A binder for this MBL fold metallo-hydrolase from Actinomycetes has to satisfy several kinds of chemistry at once. The site offers strands whose backbones need hydrogen-bond partners, greasy side chains that need covering, and loops where histidines and charged residues sit close to tryptophans. Displacing water from any of the polar groups costs energy unless the binder supplies a replacement.

The target sequence: MRVRRLGWAGLEIEAGGELLVIDYVRDLSPLFTGWKSGVGLEVPSATVTAALVTHLHRDHTDASALADVLAPGAPVLRPAPGHGDDVDNVAALPAERELTLHRLATEVVDAWSSRDIGPFRVTAVPAVDGLGDPQLNWVVQVGVPLRNVSPGAK

The starting minibinder, 64 residues long: MEYVFEAIDNKTGKISLYSPDEVELPDDTIILVSSSMFDPDTGEPVPVLSEEDFEDILERLRKQ

Folding the sequences together gives this model.
Amino acid sequence: MRVRRLGWAGLEIEAGGELLVIDYVRDLSPLFTGWKSGVGLEVPSATVTAALVTHLHRDHTDASALADVLAPGAPVLRPAPGHGDDVDNVAALPAERELTLHRLATEVVDAWSSRDIGPFRVTAVPAVDGLGDPQLNWVVQVGVPLRNVSPGAK
Amino acid sequence: MEYVFEAIDNKTGKISLYSPDEVELPDDTIILVSSSMFDPDTGEPVPVLSEEDFEDILERLRKQ
């Protein structure tokens, strides 16, 4: 498999002629004053088979960028929406609205769910932290189940 | 040094941290992409998973 940084938190993963992106964004200027649009950010190397999103902030979710690179009907796997007045939930509202506006094939994924997408198996895992919005980590595997995996002795 | 994902060697279970612009890995490599948080003091992404969280993830993946 080939793994490439797209910039910021963005990654692409290629295997068997299929391409995933994680947290692909094209433009950070709406979030960071003085950032030039597209500077330091790469585009995906091919048409994207599916997109994975860790959380719905504008530095991790860019619906217009995804709309330009996704294969027709390609899913966008994302965490559940947050609710209430927490700053992290309020910061997610623009990305949530843009995903709907661009009519992306979004799918809310629960933690510990898995999906087979071409050669990939993707598993959502809980992001256990102090942030107020729902977040996921992503495990990506190609054709082989987890076997003799062990953390290093610490 | 900034890292952007964790890779788990499927044969040994060894965890490696990666920060290169591009890498070719064996197809049986397990990729973990963590939700990142921005450190206001350094301006760098910070992993939000604990070592206990990694152990729990690996244990659950073994049961799939």

All the structures and effects described here are computed by prediction rather than measured.

In the starting model, binder residues 21 to 25 pair with the target's first strand, while Ile31 and Val33 pair with the target's Val140 and Trp138. The binder's helix lies across the target's Trp112, Val125 and Leu146. Each round mutates the best binder so far, called the parent.

Round 1 combines two loop mutations, Ser35Asn and Leu49Val, and the predicted association is on par with the parent's. Asn35 keeps serine's hydrogen bond to the target's Gln135 and adds bonds to Thr54 and His55, but loses a backbone bond to Asn137. Residue 49 only grazes the target either way. The exchanges may cancel, and the parent stays.

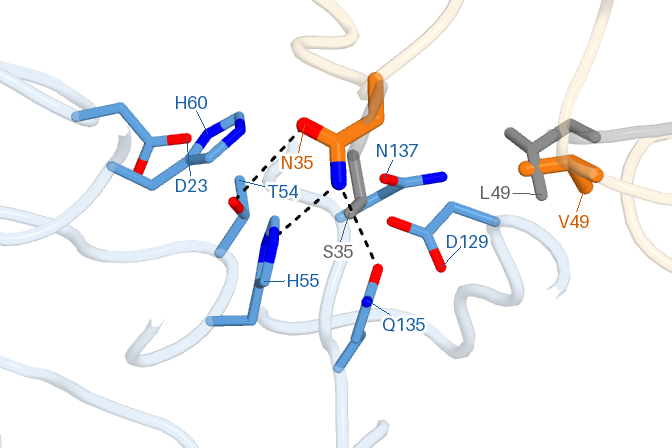
Ser35Asn and Leu49Val near the target's Thr54, His55, Gln135 and Asn137, with old side chains gray, new ones orange and target residues blue. In every panel, a dashed line is a polar contact in that particular model; a bond that most other predictions lack is treated as absent in the text.

After Glu2Ser in round 2, the binder is expected to match the parent's affinity. This loop position gives up a salt bridge to the target's Arg5, while binder Phe38 and Leu49 pick up packing elsewhere. Either the bridge is worth little or those gains offset it. The mutation is set aside.

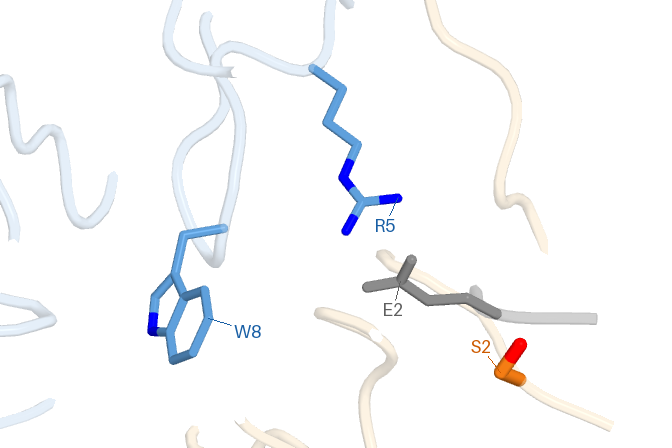
Glu2Ser with the target's Arg5 and Trp8.

Carrying Val48Trp, the round 3 binder is predicted to attach with equal firmness. Valine rests against the target's Asp129, whereas the much larger tryptophan only brushes Val128. The ring apparently finds no pocket to fill, and this loop keeps its valine.

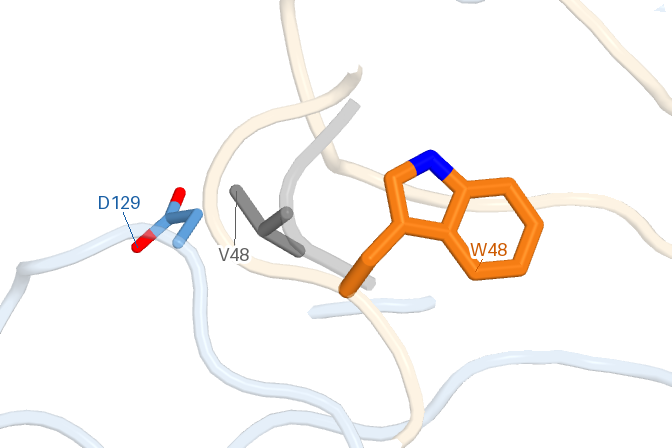
Val48Trp beside the target's Asp129.

Round 4's variant, Asp53Pro, is predicted to enhance affinity. Aspartate hardly reaches the target's Val128, and proline makes no lasting contact, so the effect is probably indirect. Proline restricts the backbone and may settle the loop leading into the helix. Elsewhere, binder Ser35 and Ser36 gain hydrogen bonds to the target's Thr54 and His60, and Phe38 meets the target's Phe32, although Gln64 releases the target's Ser114. This becomes the parent.

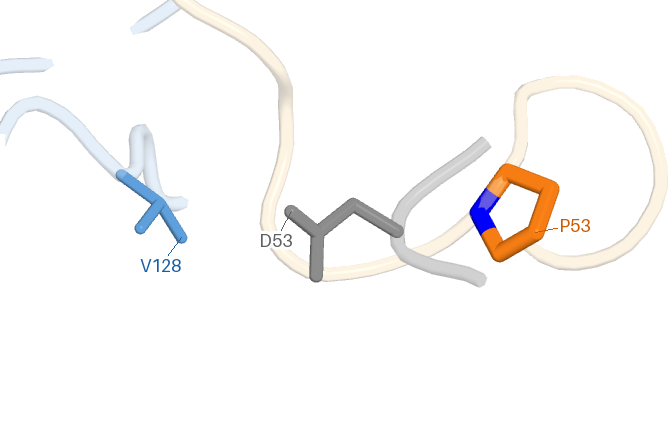
Asp53Pro near the target's Val128.

In round 5, Val48Pro destabilizes the modelled complex. In this parent, Val48 lies against the target's Ala127, Val128 and Asp129, and its backbone bonds to Asn137. Proline loses all of this, along with the bonds from the binder's serines to the target's Thr54, His55 and His60. With its constrained ring and no amide hydrogen, proline plausibly suits a loop poorly where the backbone itself touches the target. Valine stays.

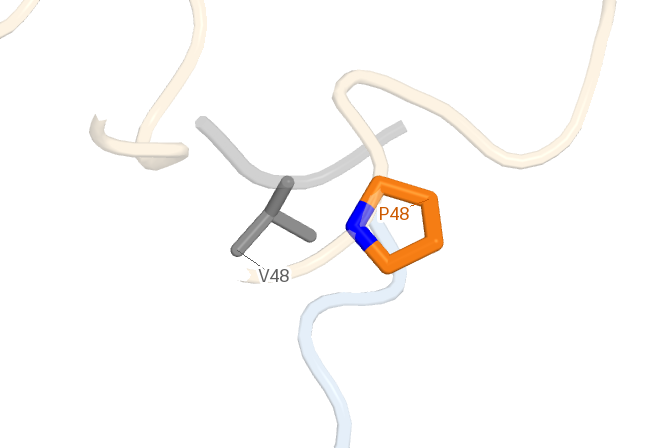
Val48Pro, with the old binder laid onto the new pose and no target residue close enough to draw.

For the binder carrying Asn10Gln in round 6, the computed association is favored over the parent's. Neither amide holds a steady contact with the target from this loop, so the contacts do not explain the gain. Gln10 is carried forward.

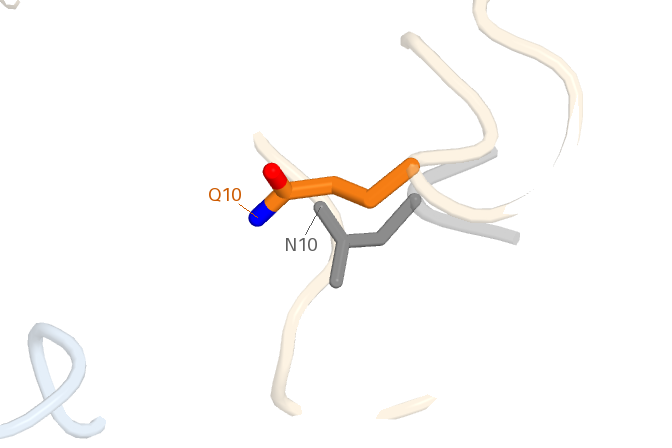
Asn10Gln, with no target residue near enough to be shown.

After Gln64Asp in round 7, predicted affinity is level with the parent's. The terminal glutamine only skims the target's Trp112, Ser114 and Arg147, and aspartate makes no steady contact. There seems to be little to lose here, and the parent is unchanged.

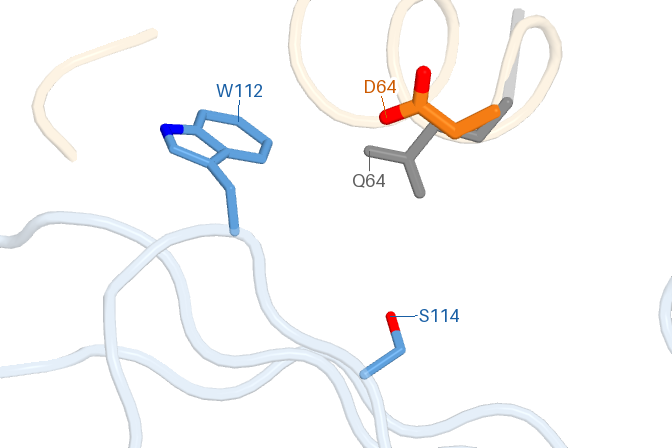
Gln64Asp near the target's Trp112 and Ser114.

Carrying Asp27Gln, Val33Trp and Val48Arg, the round 8 binder is predicted to attach far less firmly. Gln27 preserves aspartate's contacts with the target's Met1 and Val142. Trp33 keeps the strand pairing and reaches the target's Ala9, but puts a bulky ring where valine already meets Leu11 and Ile22. Arg48 gives up valine's loop packing and its backbone bond to the target's Asn137, and binder Val4 also loses its packing. Crowding at 33 and detachment at 48 are both plausible causes, but the round cannot separate them. All three are dropped.

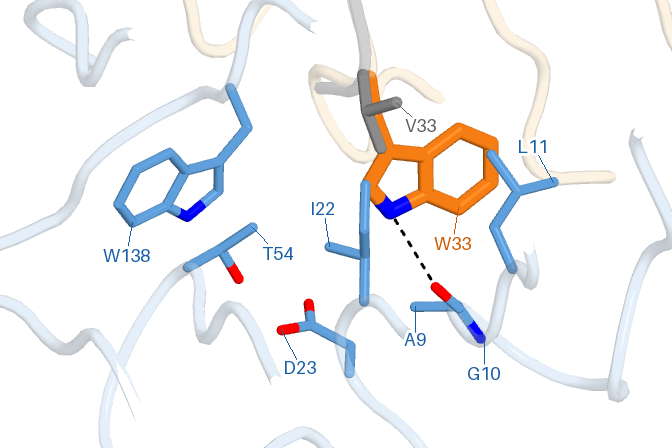
Val33Trp among the target's Ala9, Leu11, Ile22 and Trp138.

Round 9's Val4Gly is predicted to lower affinity. From the binder's first strand, valine covers the target's Arg5 and Leu11. Glycine has no side chain to do so, and its flexibility may loosen the strand. Binder Tyr3 finds new contacts, but Ser35 loses its bonds to the target's Thr54 and His55, as in round 5. Val4 is retained.

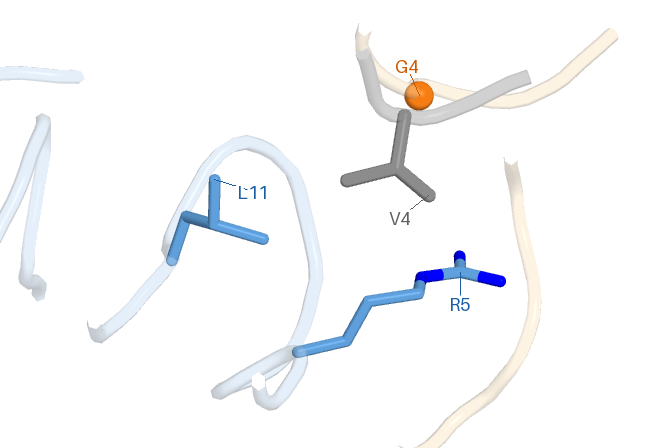
Val4Gly beside the target's Arg5 and Leu11.

Round 10 brings together Glu2Ser, Ile8Tyr and Lys11Asp, which stabilize the predicted complex. None of the old residues holds the target in this parent, and neither does Ser2. Tyr8 edges toward the target's Leu146, while Asp11 replaces a positive charge with a negative one and forms a salt bridge to the target's Arg147. Binder Gln10 now engages the same target loop, from Pro145 to Arg147. The charge reversal is an appealing explanation, though it is not tested alone. All three enter the parent.

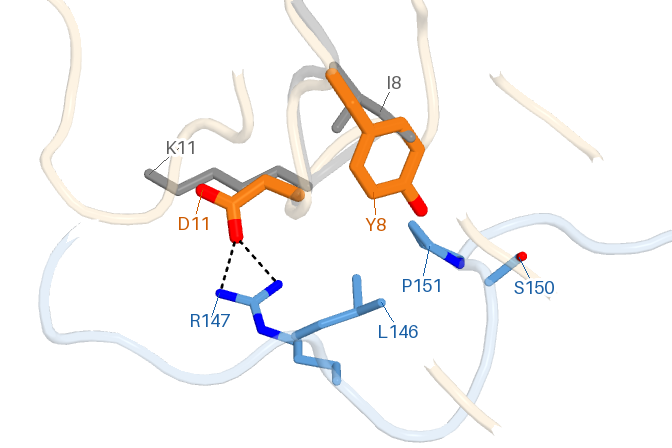
Lys11Asp and Ile8Tyr near the target's Leu146, Arg147, Ser150 and Pro151.

For the round 11 binder, carrying Asp21Gln and Arg60Tyr, the modelled association is on par with the parent's. Gln21 trades a salt bridge with the target's Arg5 for a hydrogen bond to its backbone, and the strand pairing survives. On the helix, Tyr60 lies against the target's Trp112 as arginine does, perhaps because both offer a flat face. Neither is kept.

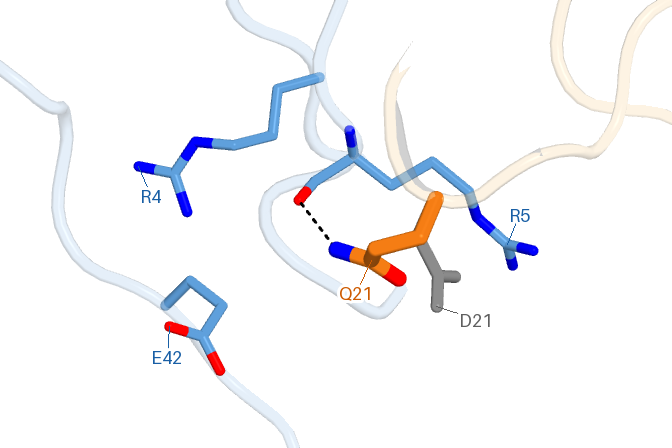
Asp21Gln with the target's Arg4, Arg5 and Glu42.

After Glu44Leu, Leu58Ile and Arg62Glu in round 12, the binder is expected to show about the same affinity. Residue 44 stays at the fringe of the target's Trp8, and Ile58 draws back from Leu146. Glu62 keeps only part of arginine's hold on the target's 146 to 150 loop, and binder Gln10 loses contacts there too. That so much can go without a clear penalty cautions against crediting any single contact on this loop. The parent stands.

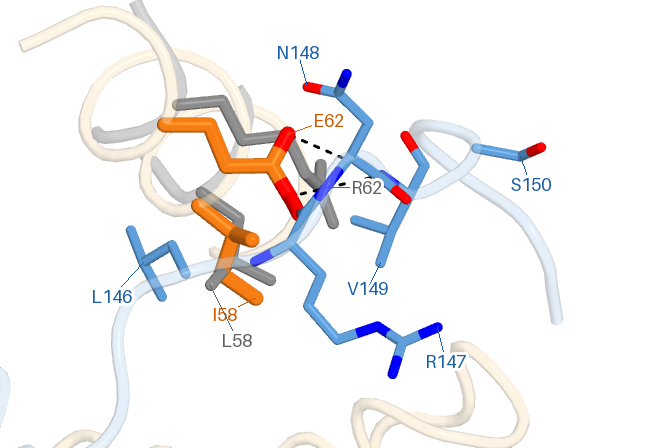
Arg62Glu and Leu58Ile along the target loop from Leu146 to Ser150.

Carrying Glu22Tyr in round 13, the binder is predicted to attach just as firmly. This strand position loses its salt bridge to the target's Arg2 but still lies against Arg2 and Arg4. An aromatic ring can pair well with arginine, which may make up for the missing charge. Glu22 remains.

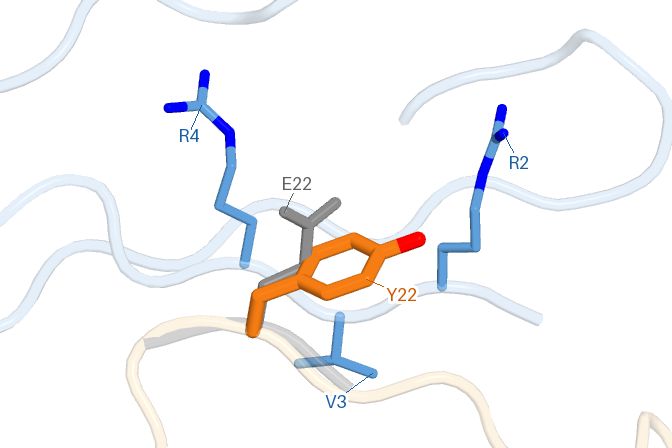
Glu22Tyr across the target's Arg2, Val3 and Arg4.

Round 14's Ser35Leu is predicted to preserve affinity. Leucine replaces serine's side-chain hydrogen bonds to the target's Thr54, His55 and Gln135 with packing against those residues and Ala127, while binder residues 48 to 50 lose hydrogen bonds. Nonpolar contact seems able to stand in for polar contact here, with no net benefit, so serine stays.

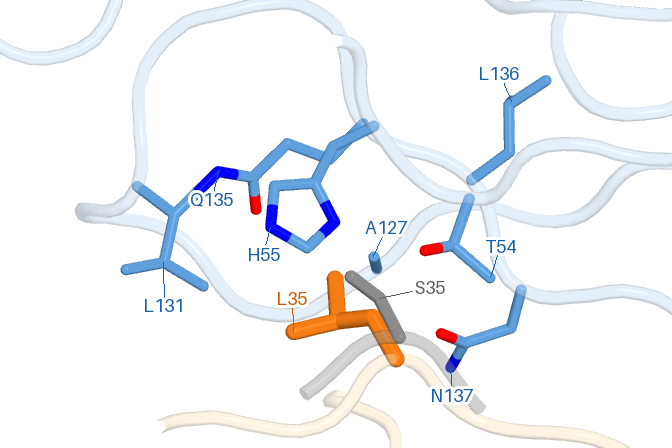
Ser35Leu among the target's Thr54, His55, Ala127, Gln135 and Asn137.

In round 15, Ile30Val and Met37Lys together stabilize the computed complex. The smaller Val30 keeps isoleucine's strand contacts with the target's Gln141 and Leu146. Lys37 covers the target's Leu131 as methionine does and adds a hydrogen bond to the backbone of Asp129, a natural use of a long carbon chain with a polar tip. Binder Val48 and Leu49 also gain contacts with that target loop. Lysine looks the likelier contributor, but neither mutation is isolated, and both join the parent.

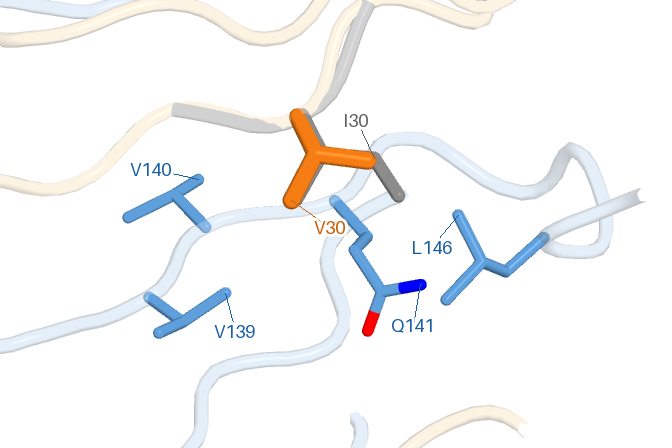
Ile30Val with the target's Val139, Val140, Gln141 and Leu146.

Round 16 tries Ser35Asn alone, and the predicted association is disfavored relative to the parent's. Asparagine keeps serine's hydrogen-bond partners but packs less on the target's Gln135, and the new contacts from binder Val48 and Leu49 to the target's Gly130 and Asp129 disappear. Size alone is an unlikely cause, since leucine is tolerated in round 14, as is asparagine alongside Leu49Val in round 1. The cost may depend on this parent's loop arrangement. Ser35 stays.

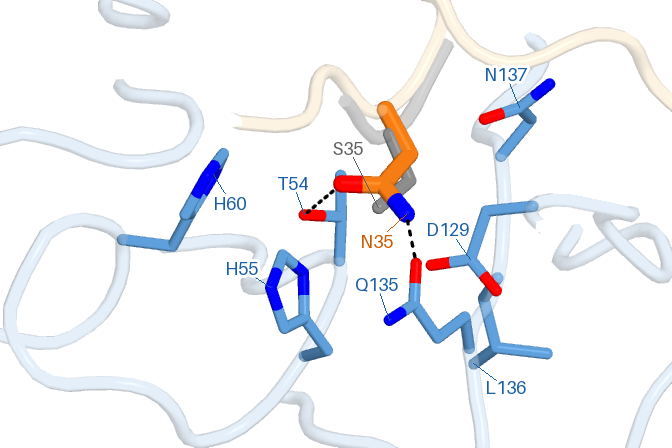
Ser35Asn near the target's Thr54, His55, Asp129, Gln135 and Asn137.

The best design overall is the one from round 15, carrying Glu2Ser, Ile8Tyr, Asn10Gln, Lys11Asp, Ile30Val, Met37Lys and Asp53Pro. It is predicted to bind far better than the start, with a confidently modelled interface.

Its sequence: MSYVFEAYDQDTGKISLYSPDEVELPDDTVILVSSSKFDPDTGEPVPVLSEEPFEDILERLRKQ

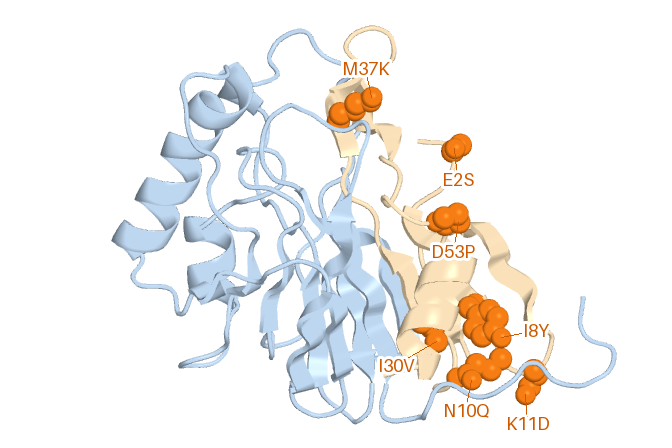
The final complex, with the target pale blue, the binder pale orange and side chains that differ from the start as orange spheres.

For this target, the predictions favor a binder anchored by backbone pairing, with residues 21 to 25 along the target's first strand and 31 and 33 against its Val140 and Trp138. Compact hydrophobic side chains at binder positions 4 and 33, together with Phe5, cover the target's Leu11. Binder Phe38 meets the target's Trp8, Phe32 and Trp35, while Ile57 and Leu61 seat the helix, though these three positions go untested.

Around that core, the models favor serine at binder position 35, valine at 48, proline at 53 and glutamine at 10. As parts of successful combinations, they also favor an acid at 11 facing the target's Arg147 and a lysine at 37 reaching the backbone of its Asp129. Salt bridges to the target's Arg2 and Arg5 appear replaceable. The predictions argue against glycine at binder position 4, proline at 48, asparagine at 35 in the final background, and the combination that puts tryptophan at 33 and arginine at 48.